# Editing a nanobody against a Bacillota hydrolase

The target was a zinc-dependent hydrolase from Bacillota, possibly just one domain of it. The site was a largely hydrophobic surface of strands, bordered by loops and a helix. The binder was a 120-residue nanobody.

Target sequence: MIVVVSINMKEFKIAAGPDIISRGFVYMRESGDLISEAQVLISKHLEKVLERKTNQWSEIKNEITETLAPFLYERTKRRPMILPIIMEI

Starting nanobody: QVQLVETGGGLVQAGGSLRLSCAASGNIDNIILMGWFRQAPGKQRELVAAIVLEVRTFYADSVKGRFTISRDNTKGSVYLQMNSLKPEDTAVYYCAAALSGDDGIPTAYWGRGTQVTVSS

Modelled complex:
Amino acid sequence: MIVVVSINMKEFKIAAGPDIISRGFVYMRESGDLISEAQVLISKHLEKVLERKTNQWSEIKNEITETLAPFLYERTKRRPMILPIIMEI
Amino acid sequence: QVQLVETGGGLVQAGGSLRLSCAASGNIDNIILMGWFRQAPGKQRELVAAIVLEVRTFYADSVKGRFTISRDNTKGSVYLQMNSLKPEDTAVYYCAAALSGDDGIPTAYWGRGTQVTVSS
């Protein structure tokens, strides 16, 4: 599962996404709603991290993984590989 | 360093087609995402289409079935075929590339953008 998010580090804001690429995760019947919920959850947690005005990209990357992995396990009982791709604007 | 150059934007009537091209040059071996974002006036930039890890394609829901991303054999060029264009597709379209980064530090490159205007 790939997560693409664009971040403006001068304003400490999400500039685009998060967008989730889950093509290899096709066995989920409610994948549309699950993806939308995951996007909202990741956005909420990243916004809180960015309020601290961190310059640490690893902290942002880890927040995506640490947020998404438990959510996916609770909803699907699966632990897919998560690859965050963070793009600075 | 990577440089990205877009071509193919312009004015087109609704229902028409355009083909965008993006050429990457420089140290392109570590590109893990290459694709297209767009930004309309007063709106947030959004990912439109991408090729990720050389083989995985992404399309925004608003463009599925109308837009097709493709690449040539060299990894250095991507194309966006835009069919059945709507006024809502009017935006500046940016070519973008993400490189694999060590230590969680992202490296991203953006083109200057090309205007696409779809008249009703």

Numbering runs sequentially along each chain rather than by an antibody scheme. All structures and binding outcomes here were computed, not measured. Every edit was made in the nanobody, and each trial began from the best design so far.

## CDR3 between strand and helix

Trial 1 made A98N and P106E in CDR3, where A98 packed on target M87 and P106 on target W57 and I86. Predicted binding was severely impaired. The variant had no reliable pose, perhaps because polar groups are costly to bury against these hydrophobic side chains.

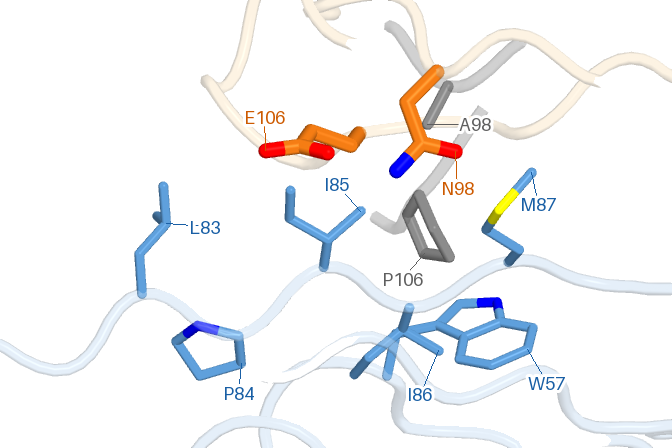
P106E and A98N are overlaid on the earlier pose near target W57, I86 and M87, with old side chains gray, new ones orange and target residues blue. The close-ups each come from a single predicted structure, whose polar contacts are dashed; the discussion ignores those that don't recur across predictions.

Trial 2 combined G104I and I105M. G104 grazed target K61, and I105 rested on target W57. In modelled binding, this was a step backward. I104 found no steady partner, M105 only brushed W57, and contacts faded at binder P106 and framework Q44. The loop may have fitted less snugly against the helix.

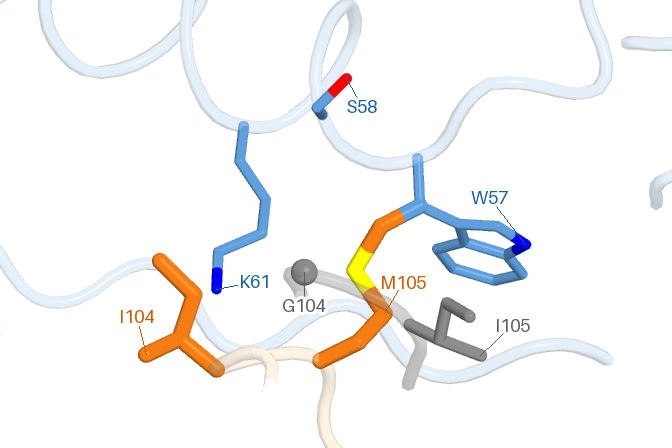
I105M and G104I are shown with target W57, S58 and K61.

## CDR2 and its neighbours on the strands

Trial 3 made L53V and F58Y in CDR2. L53 lay against target I2 and L83, and F58 against target D19 and I21. The variant was predicted to bind far less avidly. V53 had no stable contact, while Y58 kept only I21. Binder R56 gained target I21, but binder I32, L33 and A98 lost packing. Valine may have been too short to reach.

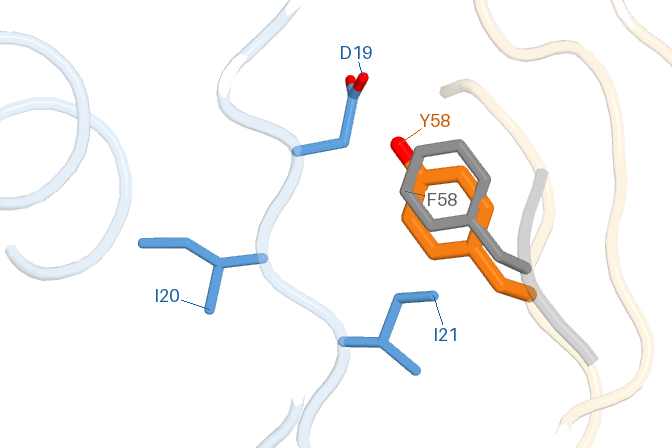
F58Y is shown with target D19, I20 and I21.

Trial 4 paired L33W in CDR1 with A108G in CDR3. L33 touched target V4, I85 and M87, and A108 also met M87. The pair produced much looser computed binding. No dependable pose emerged. Tryptophan could have crowded the strands, while glycine removed a packing methyl group.

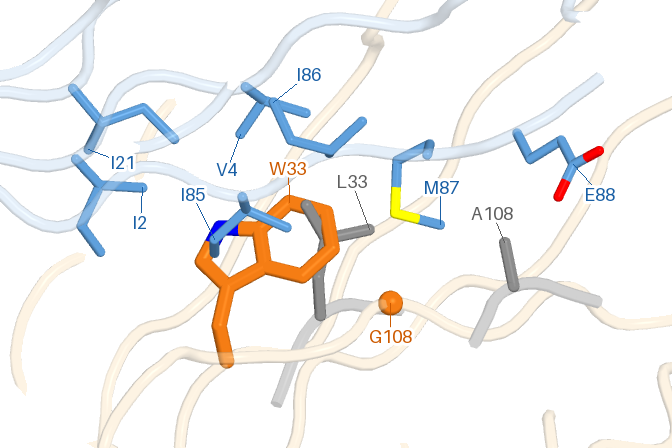
L33W and A108G are shown with target V4, I85 and M87.

Trial 5 made F58T and G104F, replacing the ring on target D19 and I21 and the glycine near target K61. Predicted recognition of the target was far poorer. T58 retained only I21, F104 merely skimmed K61, and framework Q44 lost its hydrogen bond to the target I14 backbone. Threonine probably covered less surface, with little compensation from the new ring.

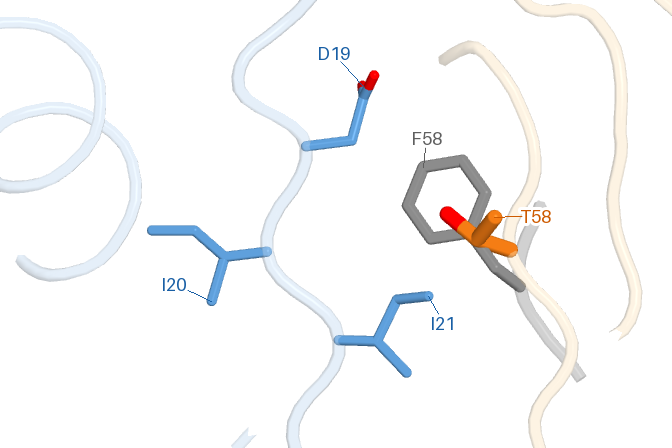
F58T is shown with target D19, I20 and I21.

Trial 6 introduced L53F and R56P. L53 packed on target I2 and L83, while R56 lightly touched target I2 and R23. The edits weakened the modelled association. F53 only grazed R23, P56 held no steady contact, and framework Q44 and L47 lost contacts. The ring may have fitted poorly, or proline may have distorted the loop.

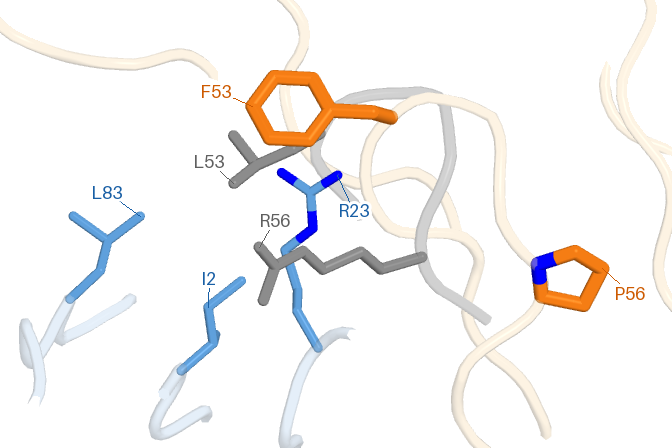
L53F and R56P are shown with target I2, R23 and L83.

## The base and tip of CDR3, alongside CDR2

Trial 7 made A97F and A108E. A97 brushed target M87, and A108 packed against it. Binding was predicted to be greatly impaired. The complex could not be placed confidently. Both edits added bulk near M87, and glutamate might also have been repelled by target E88.

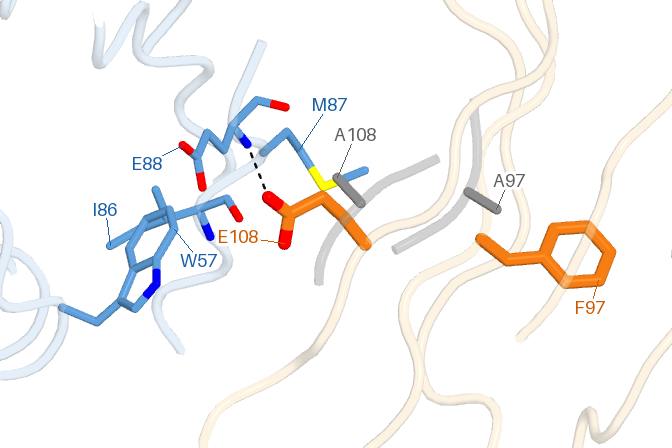
A108E and A97F are shown with target I86, M87 and E88.

Trial 8 combined L53I, at the contact with target I2 and L83, and G104F, beside target K61. For predicted binding, it was a large step backward. No convincing pose remained. Isoleucine branches closer to the backbone than leucine and may have packed differently, though the added phenylalanine could equally have been responsible.

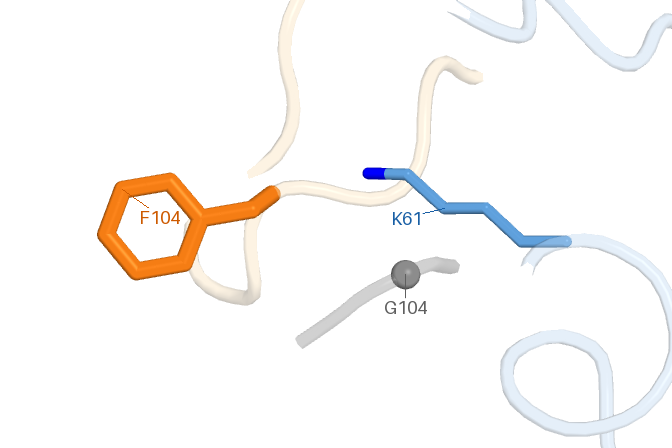
G104F is overlaid on the earlier pose beside target K61.

Trial 9 made D103N and G104S. D103 had no steady partner, and G104 grazed target K61. The variant was expected to bind about as well as the best design so far, and was not kept. N103 brushed K61, and S104 brushed target W57 and S58. Small polar groups seemed tolerable at this edge.

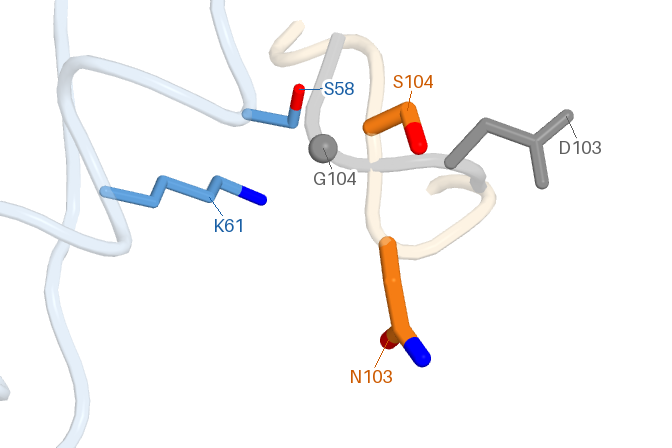
G104S and D103N are shown with target S58 and K61.

Trial 10 paired T57I in CDR2 with A98L. Binder T57 barely reached target I21, and A98 sat on target M87. These edits produced far looser predicted binding. The pose was uncertain. Leucine preserved hydrophobicity at position 98, so size may have been the difficulty, although T57I was not tested separately.

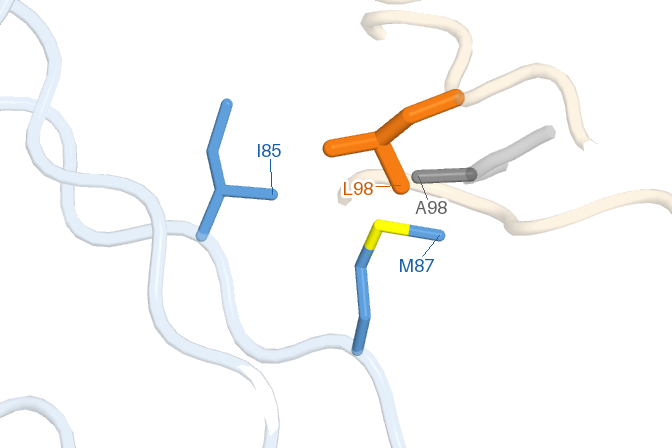
A98L is shown with target I85 and M87.

Trial 11 made A97G and A98Y, changing the alanines that respectively grazed and packed on target M87. Modelled recognition was much poorer. The variant had no trustworthy pose. Tyrosine plausibly overfilled the space, and glycine may have loosened the base of the loop.

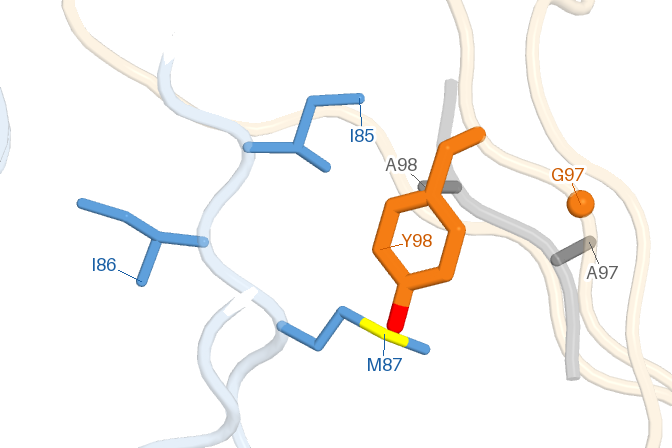
A98Y and A97G are shown with target I85, I86 and M87.

Trial 12 introduced F58L and P106L. F58 covered target D19 and I21, and P106 met target W57 and I86. The pair sharply weakened the predicted association. No pose was well supported. Hydrophobicity alone was apparently insufficient to replace a flat ring and a backbone-constraining proline together.

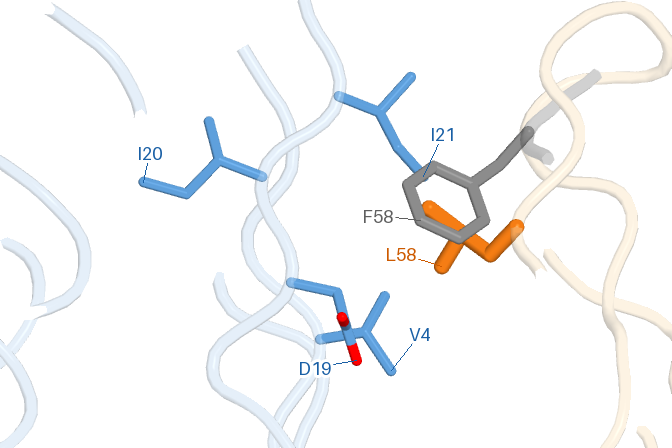
F58L is shown with target V4, D19 and I21.

## The target's C-terminal strand and the surrounding contacts

Trial 13 made I32L in CDR1 and A108S. I32 packed on target I85, and A108 on target M87. Predicted binding improved, and both edits were carried forward. L32 only brushed I85, but S108 kept M87 and added a hydrogen bond to the target E88 backbone. Framework Q44 also gained target A16. The new bond was a plausible contributor, though neither edit was isolated.

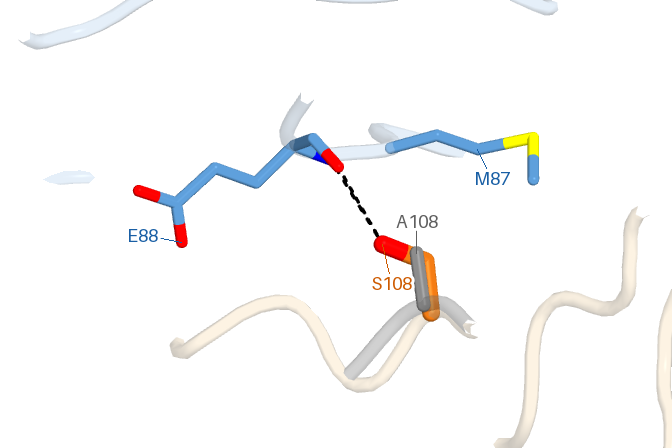
A108S is shown with target M87 and E88.

Trial 14 combined G104L and S108E. G104 now skimmed target W57 and S58, while S108 engaged target M87 and E88. In computed binding, this was a major step backward. No reliable pose was found. Glutamate lacked serine's hydroxyl donor and brought negative charge near E88, while leucine may have strained the loop.

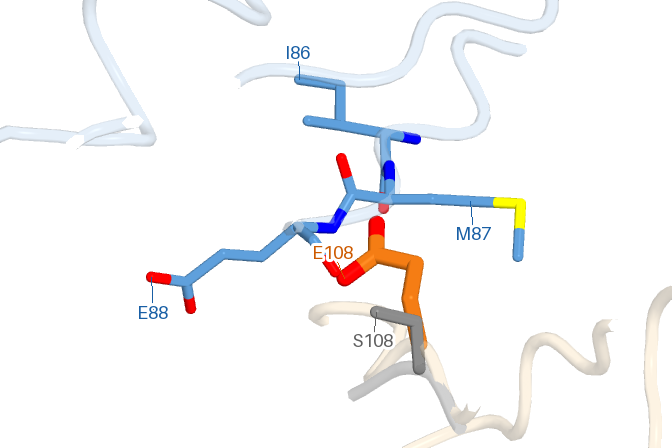
S108E is overlaid on the earlier pose near target I86, M87 and E88.

Trial 15 made L33I and F58Y. L33 rested on target V4 and M87, and F58 on target D19 and I21. The variant was expected to bind much less avidly. Its placement was uncertain, leaving no contacts to explain the loss. Even altered branching or an added hydroxyl may have disturbed a close fit.

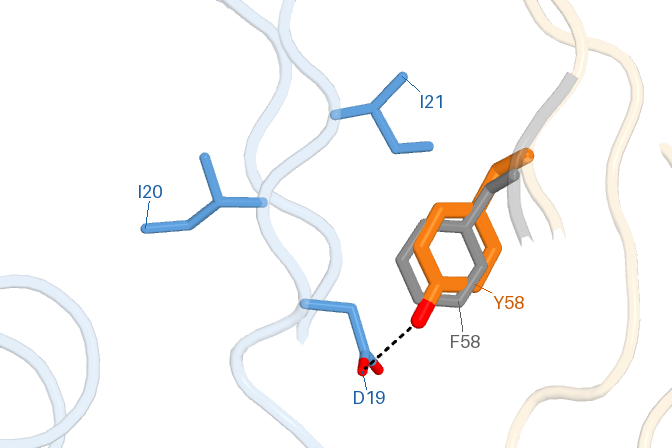
F58Y is shown beside target D19, I20 and I21.

Trial 16 made I28L and L32R in CDR1. Binder I28 had no steady contact, and L32 grazed target I85. The pair produced tighter predicted binding and was kept. L28 still had no partner, whereas R32 packed on I85. Arginine's long carbon stem may have covered the isoleucine while leaving its charge in water.

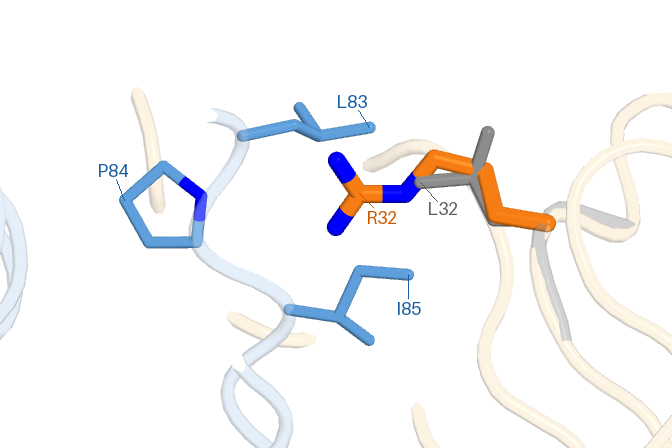
L32R is shown with target L83, P84 and I85.

Trial 17 paired R56I with T107N. R56 now packed on target I2, and T107 had no stable contact. Predicted recognition was better, and both edits were retained. I56 packed on target R23, while N107 remained unengaged. Binder P106 gained target I86, M87 and E88, although F58 lost target D19. Removing a positive charge near R23 may have helped, as might a resettling of CDR3.

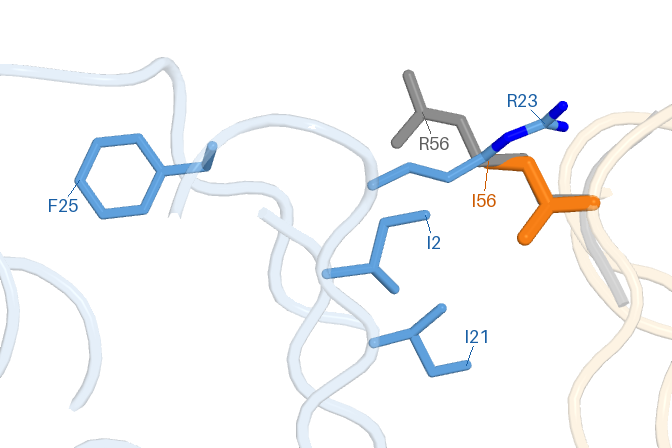
R56I is shown with target I2, I21, R23 and F25.

Trial 18 made A98L and S108G. Both original residues packed on target M87, and S108 hydrogen-bonded to the target E88 backbone. The edits greatly weakened the computed association. L98 moved onto target I85, and G108 lost the bond and only brushed M87. Binder A96 reached M87, but binder F37, Q44 and L53 lost contacts, suggesting that the nanobody had shifted.

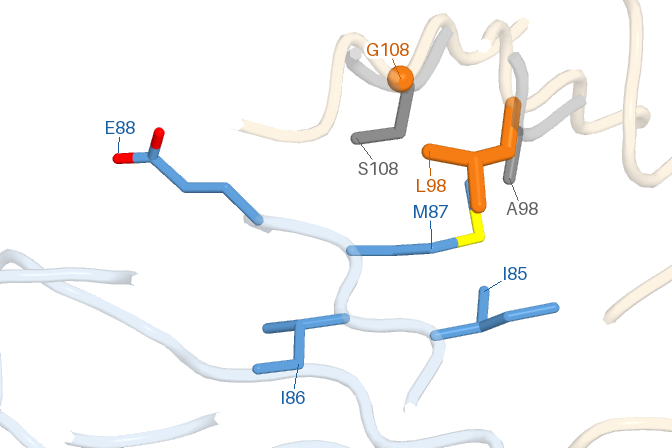
A98L and S108G are shown with target I85, M87 and E88.

## The whole interface

The best design came from trial 17 and differed from the start by I28L, I32R, R56I, T107N and A108S. It was predicted to bind far better than the starting nanobody, with a confidently modelled interface.

Final nanobody: QVQLVETGGGLVQAGGSLRLSCAASGNLDNIRLMGWFRQAPGKQRELVAAIVLEVITFYADSVKGRFTISRDNTKGSVYLQMNSLKPEDTAVYYCAAALSGDDGIPNSYWGRGTQVTVSS

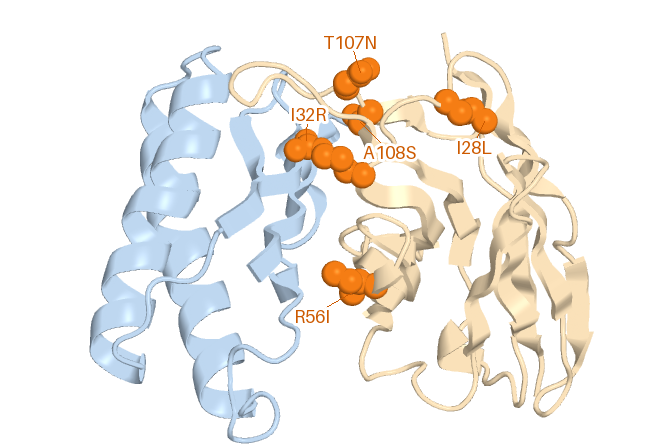
The final complex is shown with the target pale blue, the binder pale orange and side chains that differ from the start as orange spheres.

Because edits came in pairs, preferences at single positions remained inferences. The predictions favored close packing around target M87 by binder F37, A98, P106, S108 and W110. They suggested a small side chain at 98 and a small hydrogen-bond donor at 108, joining W110 in bonding to the target E88 backbone. The unedited framework also supplied Q44 at the target I14 backbone and R45 on target I89.

Elsewhere, the predictions favored keeping binder L33 on target V4, L53 on target I2 and L83, F58 on target I21, and I105 and P106 on target W57. The edges accommodated a long arginine at binder position 32 over target I85 and an uncharged isoleucine at 56 beside target R23. They disfavored designs with larger residues at binder position 98, bulky hydrophobes at 104, glutamate or glycine at 108, or even close substitutes for L33, L53 and F58.